Student: The target is a DM2 domain-containing protein from Pseudomonadota, possibly just one domain of it: MSRSREERGEEETRKAEAKVKKTGKPAGGARGGITAPVQPSEDLASIVGSDRLPRSEVVKKVWDYIKKNDLQNPKDRREILADDNLRKVFGTKKVTMFEMNKHLSRHLAA

The starting design is an 89-residue minibinder: MSEKERLEHLYDKAADKIDSFSDYETVRSARILGRMFKERYPGSPGNVNPTLENVDFNIAKDNMIFMLHFVHDEGDYDLLKKLLKQVLQ

Predicted complex (target, then binder):
Amino acid sequence: MSRSREERGEEETRKAEAKVKKTGKPAGGARGGITAPVQPSEDLASIVGSDRLPRSEVVKKVWDYIKKNDLQNPKDRREILADDNLRKVFGTKKVTMFEMNKHLSRHLAA
Amino acid sequence: MSEKERLEHLYDKAADKIDSFSDYETVRSARILGRMFKERYPGSPGNVNPTLENVDFNIAKDNMIFMLHFVHDEGDYDLLKKLLKQVLQ
């Protein structure tokens, strides 16, 4: 299904884009916590960009990267099989989805 | 609007709500969501029972956000609905 033709009457495509945009750019929601901007390391920037962004957006962009590149272990989808880019961030080939955020945190500076 | 569309709307708001959690809310919610997730996906690794004394609140919030993304993309809308109800109540 194409996204381009749905802009007119359905508004569902626009809601999805606004949803992604809202979650990706919550500058107005910087009330503390995970929305406070952080600086990605050089290695993490290859995945999420080099600009400062909220931690929640970092988590979202890394998850989108994992999905886009099919990096989940098909035998256990809670396990991430790092490609060359993610291996620079994780320091290993294989991490669980819950261990991942500890690694991401080391690559984020306040 | 369909139930799926409604859940997508709530899912979109969840990160902002988790961001607003106090330290106590973070620990309490991490335990509740962690318990729900482990019940549905047994054998899930990691510490889903942080304490106020030894918690990294940012990592706990990140883990809750990631949990929502995972459940959403697995299409487990029954669990997603329960998780969102806990986050957004």
């Amino acid at each position: 299904m194409s996204r381009s033709r749905e802009e007119r009457g359905e508004e569902e495509t626009r809601k999805a884009e606004a949803k992604v945009k809202k979650t990706g750019k919550p500058a107005g929601g910087a009330r503390g916590g995970i929305t406070a901007p952080v600086q990605p390391s050089e290695d993490l920037a290859s995945i999420v960009g080099s600009d400062r962004l909220p931690r929640s957006e970092v988590v979202k962009k890394v998850w989108d990267y994992i999905k886009k590149n099919d990096l989940q272990n098909p035998k256990d989808r809670r396990e991430i099989l790092a490609d060359d880019n993610l291996r620079k961030v994780f320091g290993t080939k294989k991490v669980t989805m819950f261990e991942m955020n500890k690694h991401l945190s080391r690559h984020l500076a306040a | 609007m369909s139930e799926k569309e409604r859940l997508e709307h709530l899912y979109d708001k969840a990160a902002d709500k988790i961001d607003s959690f106090s330290d106590y809310e973070t620990v309490r919610s991490a335990r509740i969501l962690g318990r729900m997730f482990k019940e549905r996906y047994p054998g899930s690794p990691g510490n889903v029972n942080p304490t106020l004394e030894n918690v990294d609140f940012n990592i706990a919030k990140d883990n809750m956000i990631f949990m929502l993304h995972f459940v959403h993309d697995e299409g487990d809308y029954d669990l997603l609905k329960k998780l969102l109800k806990q986050v957004l109540q």

Where do they meet?

Tutor: The binder's third helix lies along target helix residues including R55, V59, W63, M97 and N101. Its first helix reaches the target loop around I34, and a binder loop lies by the target's R78, T96 and F98. All structures and outcomes here are computed predictions, with no binding measured. Each round edits the best design so far, called the template.

Student: What happens with G43→D/H69→E?

Tutor: The modelled interface deteriorates, so the template stays. In the third helix, H69 rests against the target's K60 and W63, whereas glutamate only grazes them, and the pose shifts. Loop position 43 skims target R78 either way. Losing the ring's packing may be the cost, though the edits aren't separated.

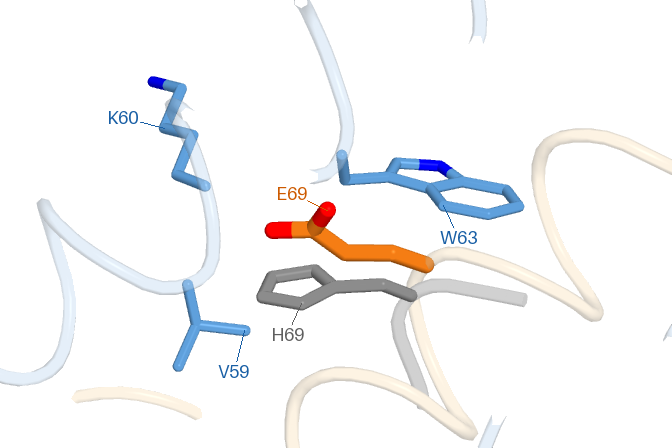
H69→E beside target V59, K60 and W63, with the old side chain gray, the new one orange and target residues blue. Throughout, dashed lines are the polar contacts of just the one model drawn; only those that persist from model to model count as bonds in the text.

Student: And D12→Y/N63→Y?

Tutor: It deteriorates sharply, and neither is kept. In the first helix, Y12 gains contact with target K60. In the third, Y63 leans on target F98 but gives up asparagine's hydrogen bond to target N101, which also loses its bond to the binder's D62 backbone. A bulky ring may disrupt this polar spot.

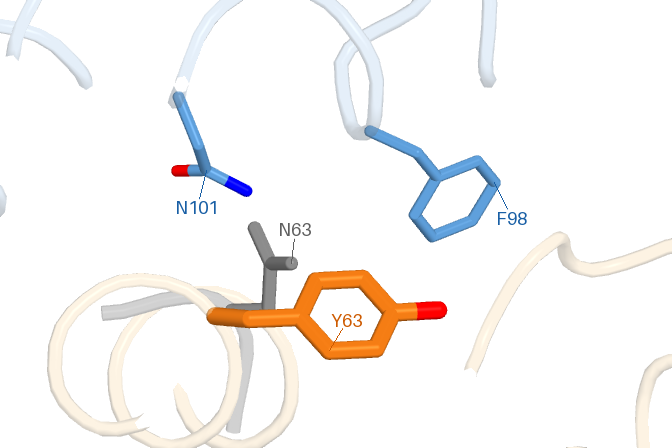
N63→Y with target F98 and N101.

Student: What about F66→S?

Tutor: The modelled interface improves, and this becomes the template. F66, midway along the third helix, sits against the target's V59, W63, M97 and M100. Serine keeps contact with W63 and hydrogen bonds to both it and target N101, although binder D73 loses its bond to W63. The patch looks hydrophobic, but its indole and amide groups apparently suit a small polar partner.

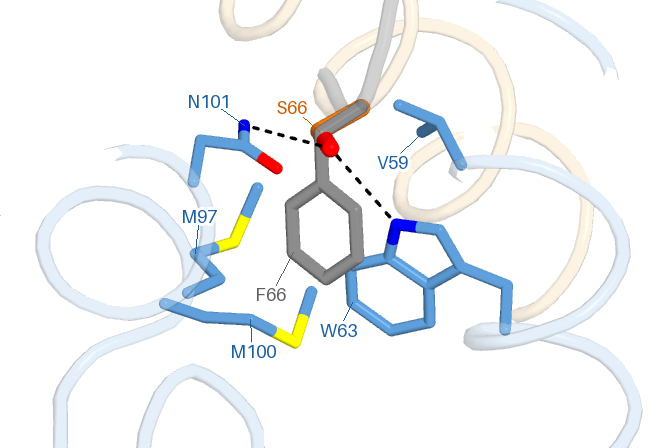
F66→S among target V59, W63, M97, M100 and N101, with the old binder laid onto the new pose.

Student: How does S20→P/S66→A fare?

Tutor: The modelled interface deteriorates, so both serines stay. Alanine has no hydroxyl to bond with the target's W63 and N101, and the pose shifts. Binder position 20 has no stable contact either way, but proline could disturb the first helix, so either edit may be responsible.

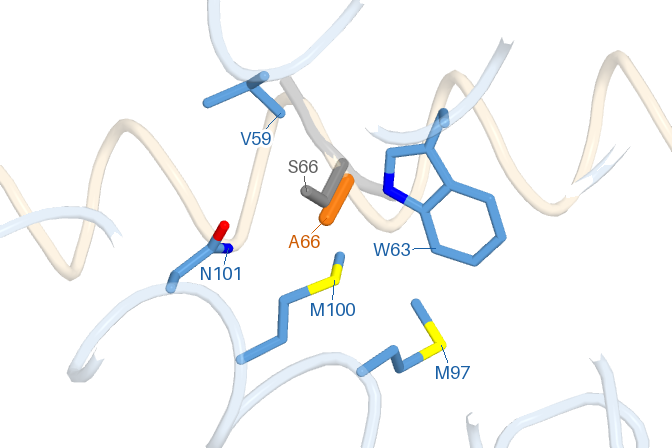
S66→A among target V59, W63, M97, M100 and N101.

Student: And A15→S/Y24→E?

Tutor: There is little change, and the template stands. The first helix's A15 only brushes target S56, and serine finds no lasting partner. Position 24, in the second helix, has none before or after.

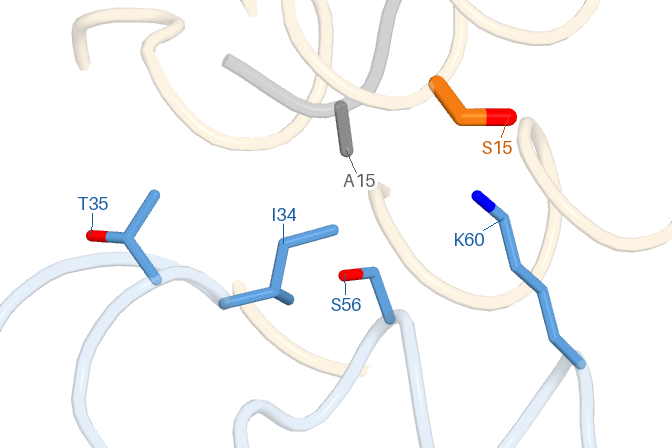
A15→S near target I34, T35, S56 and K60.

Student: What does D62→N/F70→Q do?

Tutor: The modelled interface deteriorates badly, and both third-helix edits are dropped. N62 keeps its neighbours but lacks the charge for a salt bridge with target R55. F70 lies against the target's W63, R77, R78 and M97; glutamine bonds to R77's backbone but loses W63. The pose shifts, and binder E74's salt bridge to R77 breaks. New polar contacts from the first helix evidently don't compensate.

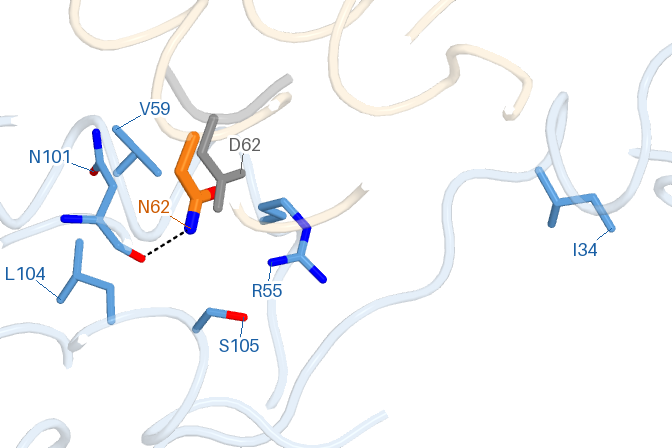
D62→N with nearby target residues, including R55, V59 and N101.

Student: And F70→R/E74→L?

Tutor: This round brings a large deterioration, leaving the template as it is. R70 retains much of the ring's contact and bonds to the backbone of target R77, but loses target R78. L74 still touches R77, without the salt bridge, and the pose moves. Adding a positive charge while removing a negative one probably sits poorly beside two target arginines.

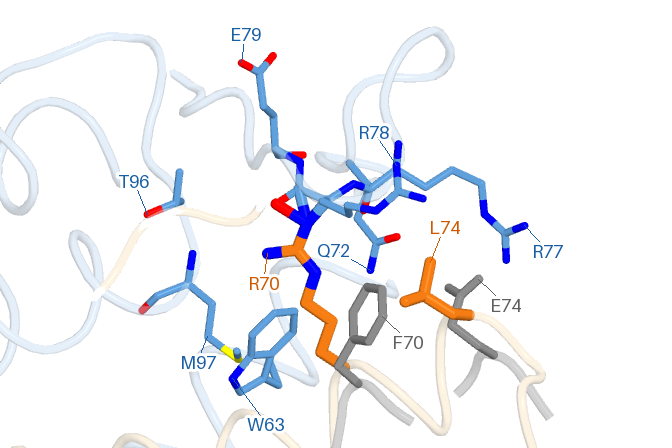
F70→R/E74→L with surrounding target residues, including W63, R77, R78 and M97.

Student: What comes of D16→R/G46→V?

Tutor: The modelled interface improves, and both edits join the template. In the binder loop, valine settles against target F98, which glycine hardly reaches. Position 16 has no stable contact in either form. As the pose shifts, binder P45 also meets F98 and binder D19 hydrogen bonds to target S56. Covering the aromatic ring is a plausible cause, but valine isn't tried alone.

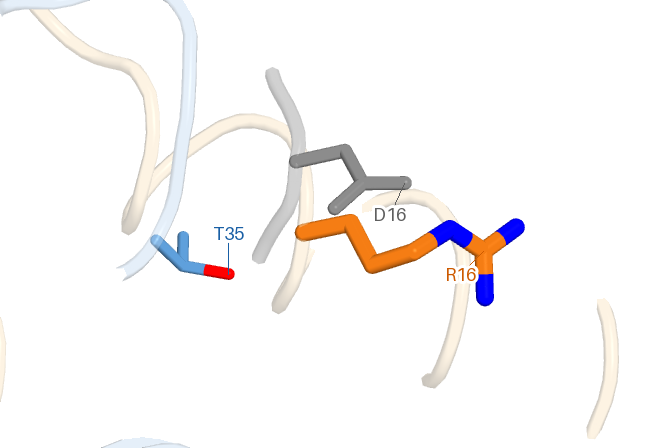
D16→R near target T35.

Student: How about V48→E/I59→E?

Tutor: The result is about level, so neither is adopted. Loop position 48 has no regular target partner. In the third helix, I59 touches the target's K102 and S105; glutamate keeps only K102 and forms no salt bridge despite the opposite charges.

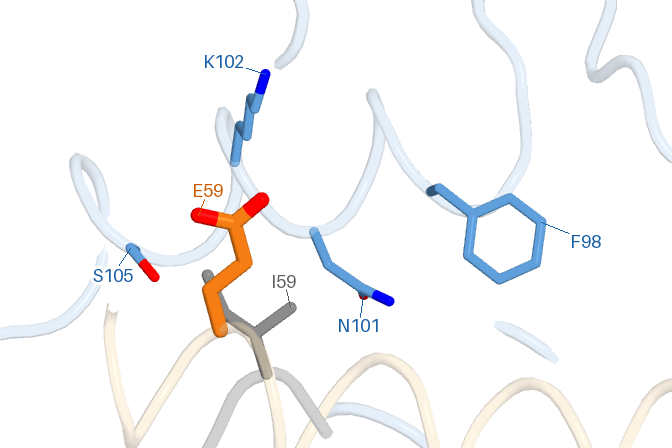
I59→E with target F98, N101, K102 and S105.

Student: And Y11→R/Q86→E?

Tutor: Here the modelled interface improves, and both are carried forward. The contacts don't readily explain it. Y11, in the first helix, has no stable contact, and arginine brings a like charge near the target's K60 and K67. Position 86, in the fourth helix, stays out of the interface. Elsewhere, binder D12 gains packing against K60, and binder D19 takes over from D62 in packing against target R55.

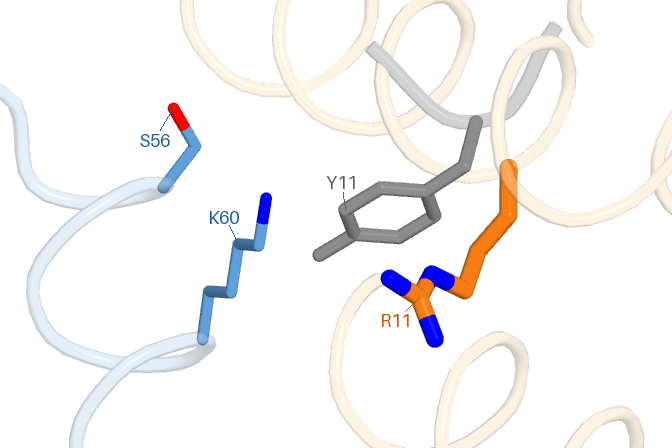
Y11→R near target S56 and K60.

Student: What happens with A15→L/F37→D?

Tutor: The modelled interface deteriorates steeply, and the pair is discarded. L15 finds no lasting contact. F37, in the second helix, covers the target's M97 and F98; aspartate gains a salt bridge with target R78 but abandons M97. The pose shifts, and binder D12 loses its salt bridge to target K60. A new charge pair seems a poor exchange for hydrophobic cover, though leucine may contribute.

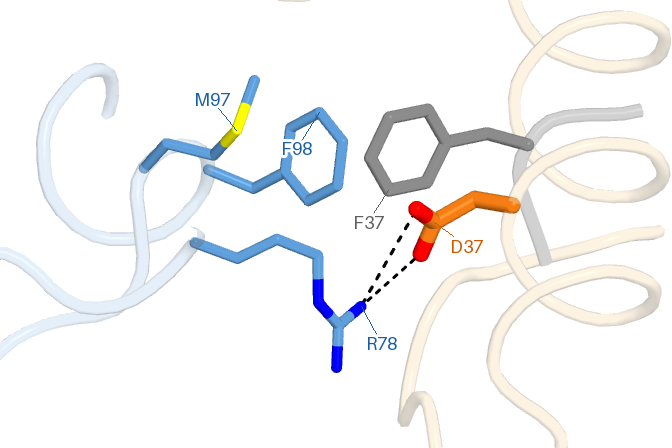
F37→D with target R78, M97 and F98.

Student: And D62→E/N63→S?

Tutor: The modelled interface holds steady, as does the template. E62 preserves the salt bridge with target R55, and S63 preserves the hydrogen bond to target N101 while letting go of target F98. Those bonds may matter more than exact side-chain length.

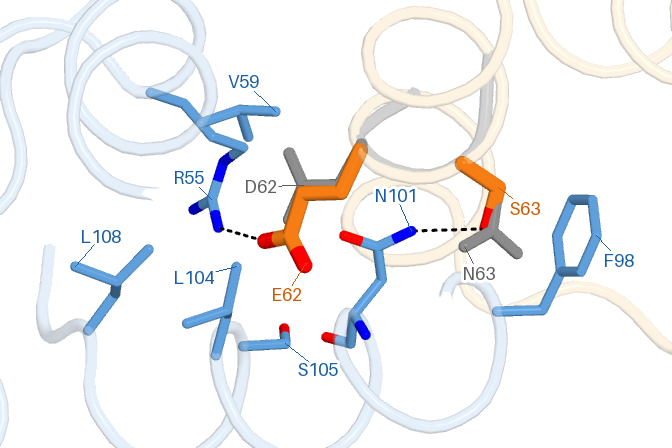
D62→E/N63→S near target R55, V59, F98, N101 and S105, with the old binder overlaid on the new pose.

Student: What about N58→E?

Tutor: It makes no real difference and isn't kept. Both residues lie against target R55 from the third helix, and glutamate adds a salt bridge. Perhaps that adds little because binder D62 already pairs with this arginine.

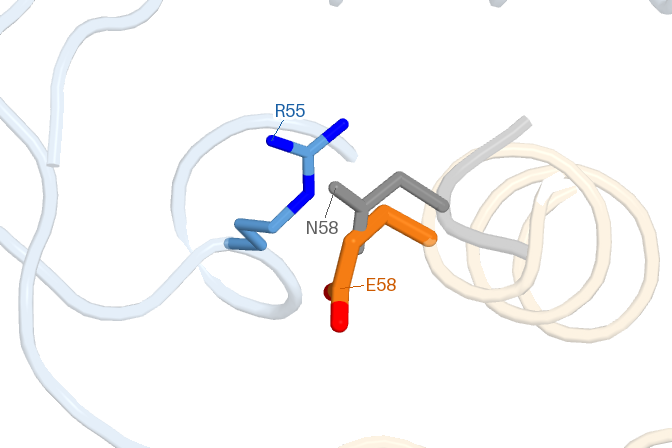
N58→E beside target R55.

Student: How does Y24→K/I59→V do?

Tutor: About the same as the template, which remains. K24, like the tyrosine, has no stable contact. V59 stays against target K102 and trades target S105 for N101.

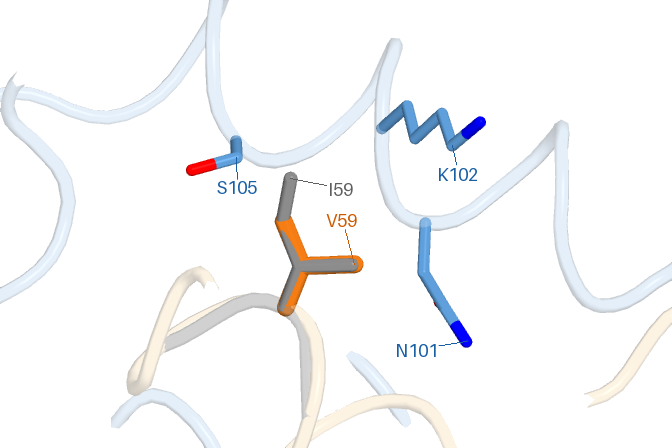
I59→V with target N101, K102 and S105, the old binder superimposed on the new pose.

Student: And I59→V alone?

Tutor: The modelled interface is essentially unchanged, so I59 stays. Valine makes the same trade, while binder D19 loses packing with target R55 and a hydrogen bond to target S56. Position 59 appears tolerant.

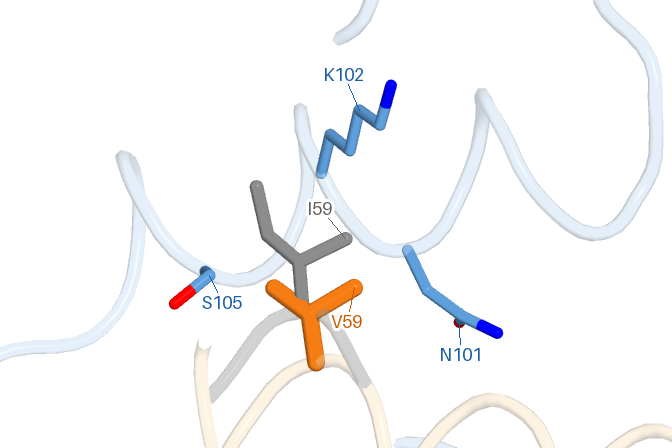
I59→V beside target N101, K102 and S105.

Student: What does P45→D do?

Tutor: The modelled interface neither improves nor deteriorates appreciably, and proline stays. Aspartate keeps the loop's contacts with target T96 and F98 and adds a hydrogen bond to T96, but sits near the like charge of target E99. The effects may cancel.

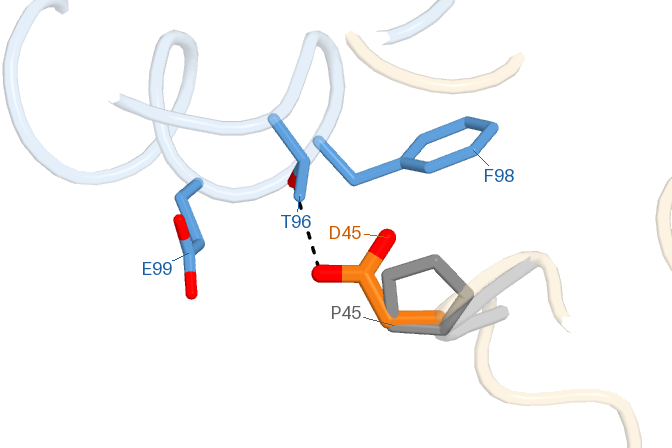
P45→D with target T96, F98 and E99, the old binder laid onto the new pose.

Student: Which design comes out best overall?

Tutor: The one carrying Y11→R/D16→R/G46→V/F66→S/Q86→E. Its interface is confidently predicted and greatly improved over the start: MSEKERLEHLRDKAARKIDSFSDYETVRSARILGRMFKERYPGSPVNVNPTLENVDFNIAKDNMISMLHFVHDEGDYDLLKKLLKEVLQ

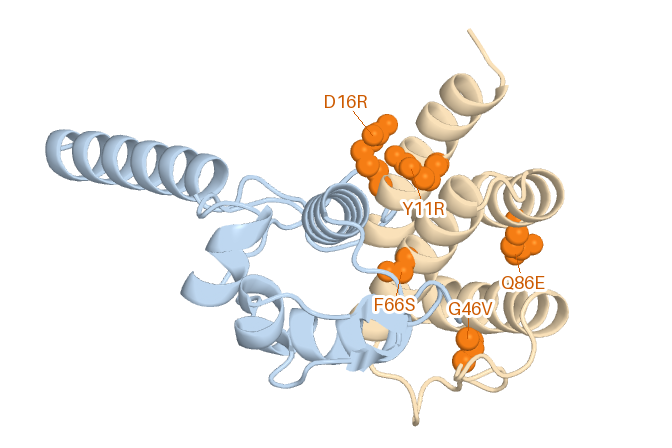
The whole final complex, target pale blue and binder pale orange, with side chains that differ from the start as orange spheres.

Student: So what does this target want from a binder?

Tutor: The predictions favor a third helix with a small hydrogen-bonding residue at 66, facing target W63 and N101; serine there is the only gain traced to a single edit. Around it, they favor an acid at 62 for target R55, a compact polar residue at 63 for N101, and phenylalanine at 70 against target W63, R77, R78 and M97. The best design also keeps acids at 73 and 74 for target K67 and R77, histidine at 69 against target K60 and W63, and hydrophobic residues at 37 and 46 over the target's M97 and F98 patch. Binder positions 24, 45, 48, 58 and 59 tolerate the substitutions tried.

The predictions argue against bulk at 63, removing the acids at 62 or 74, and polar or charged replacements for F37 or F70, though each warning rests on paired edits. An extra salt bridge or hydrogen bond does not by itself ensure a better modelled interface.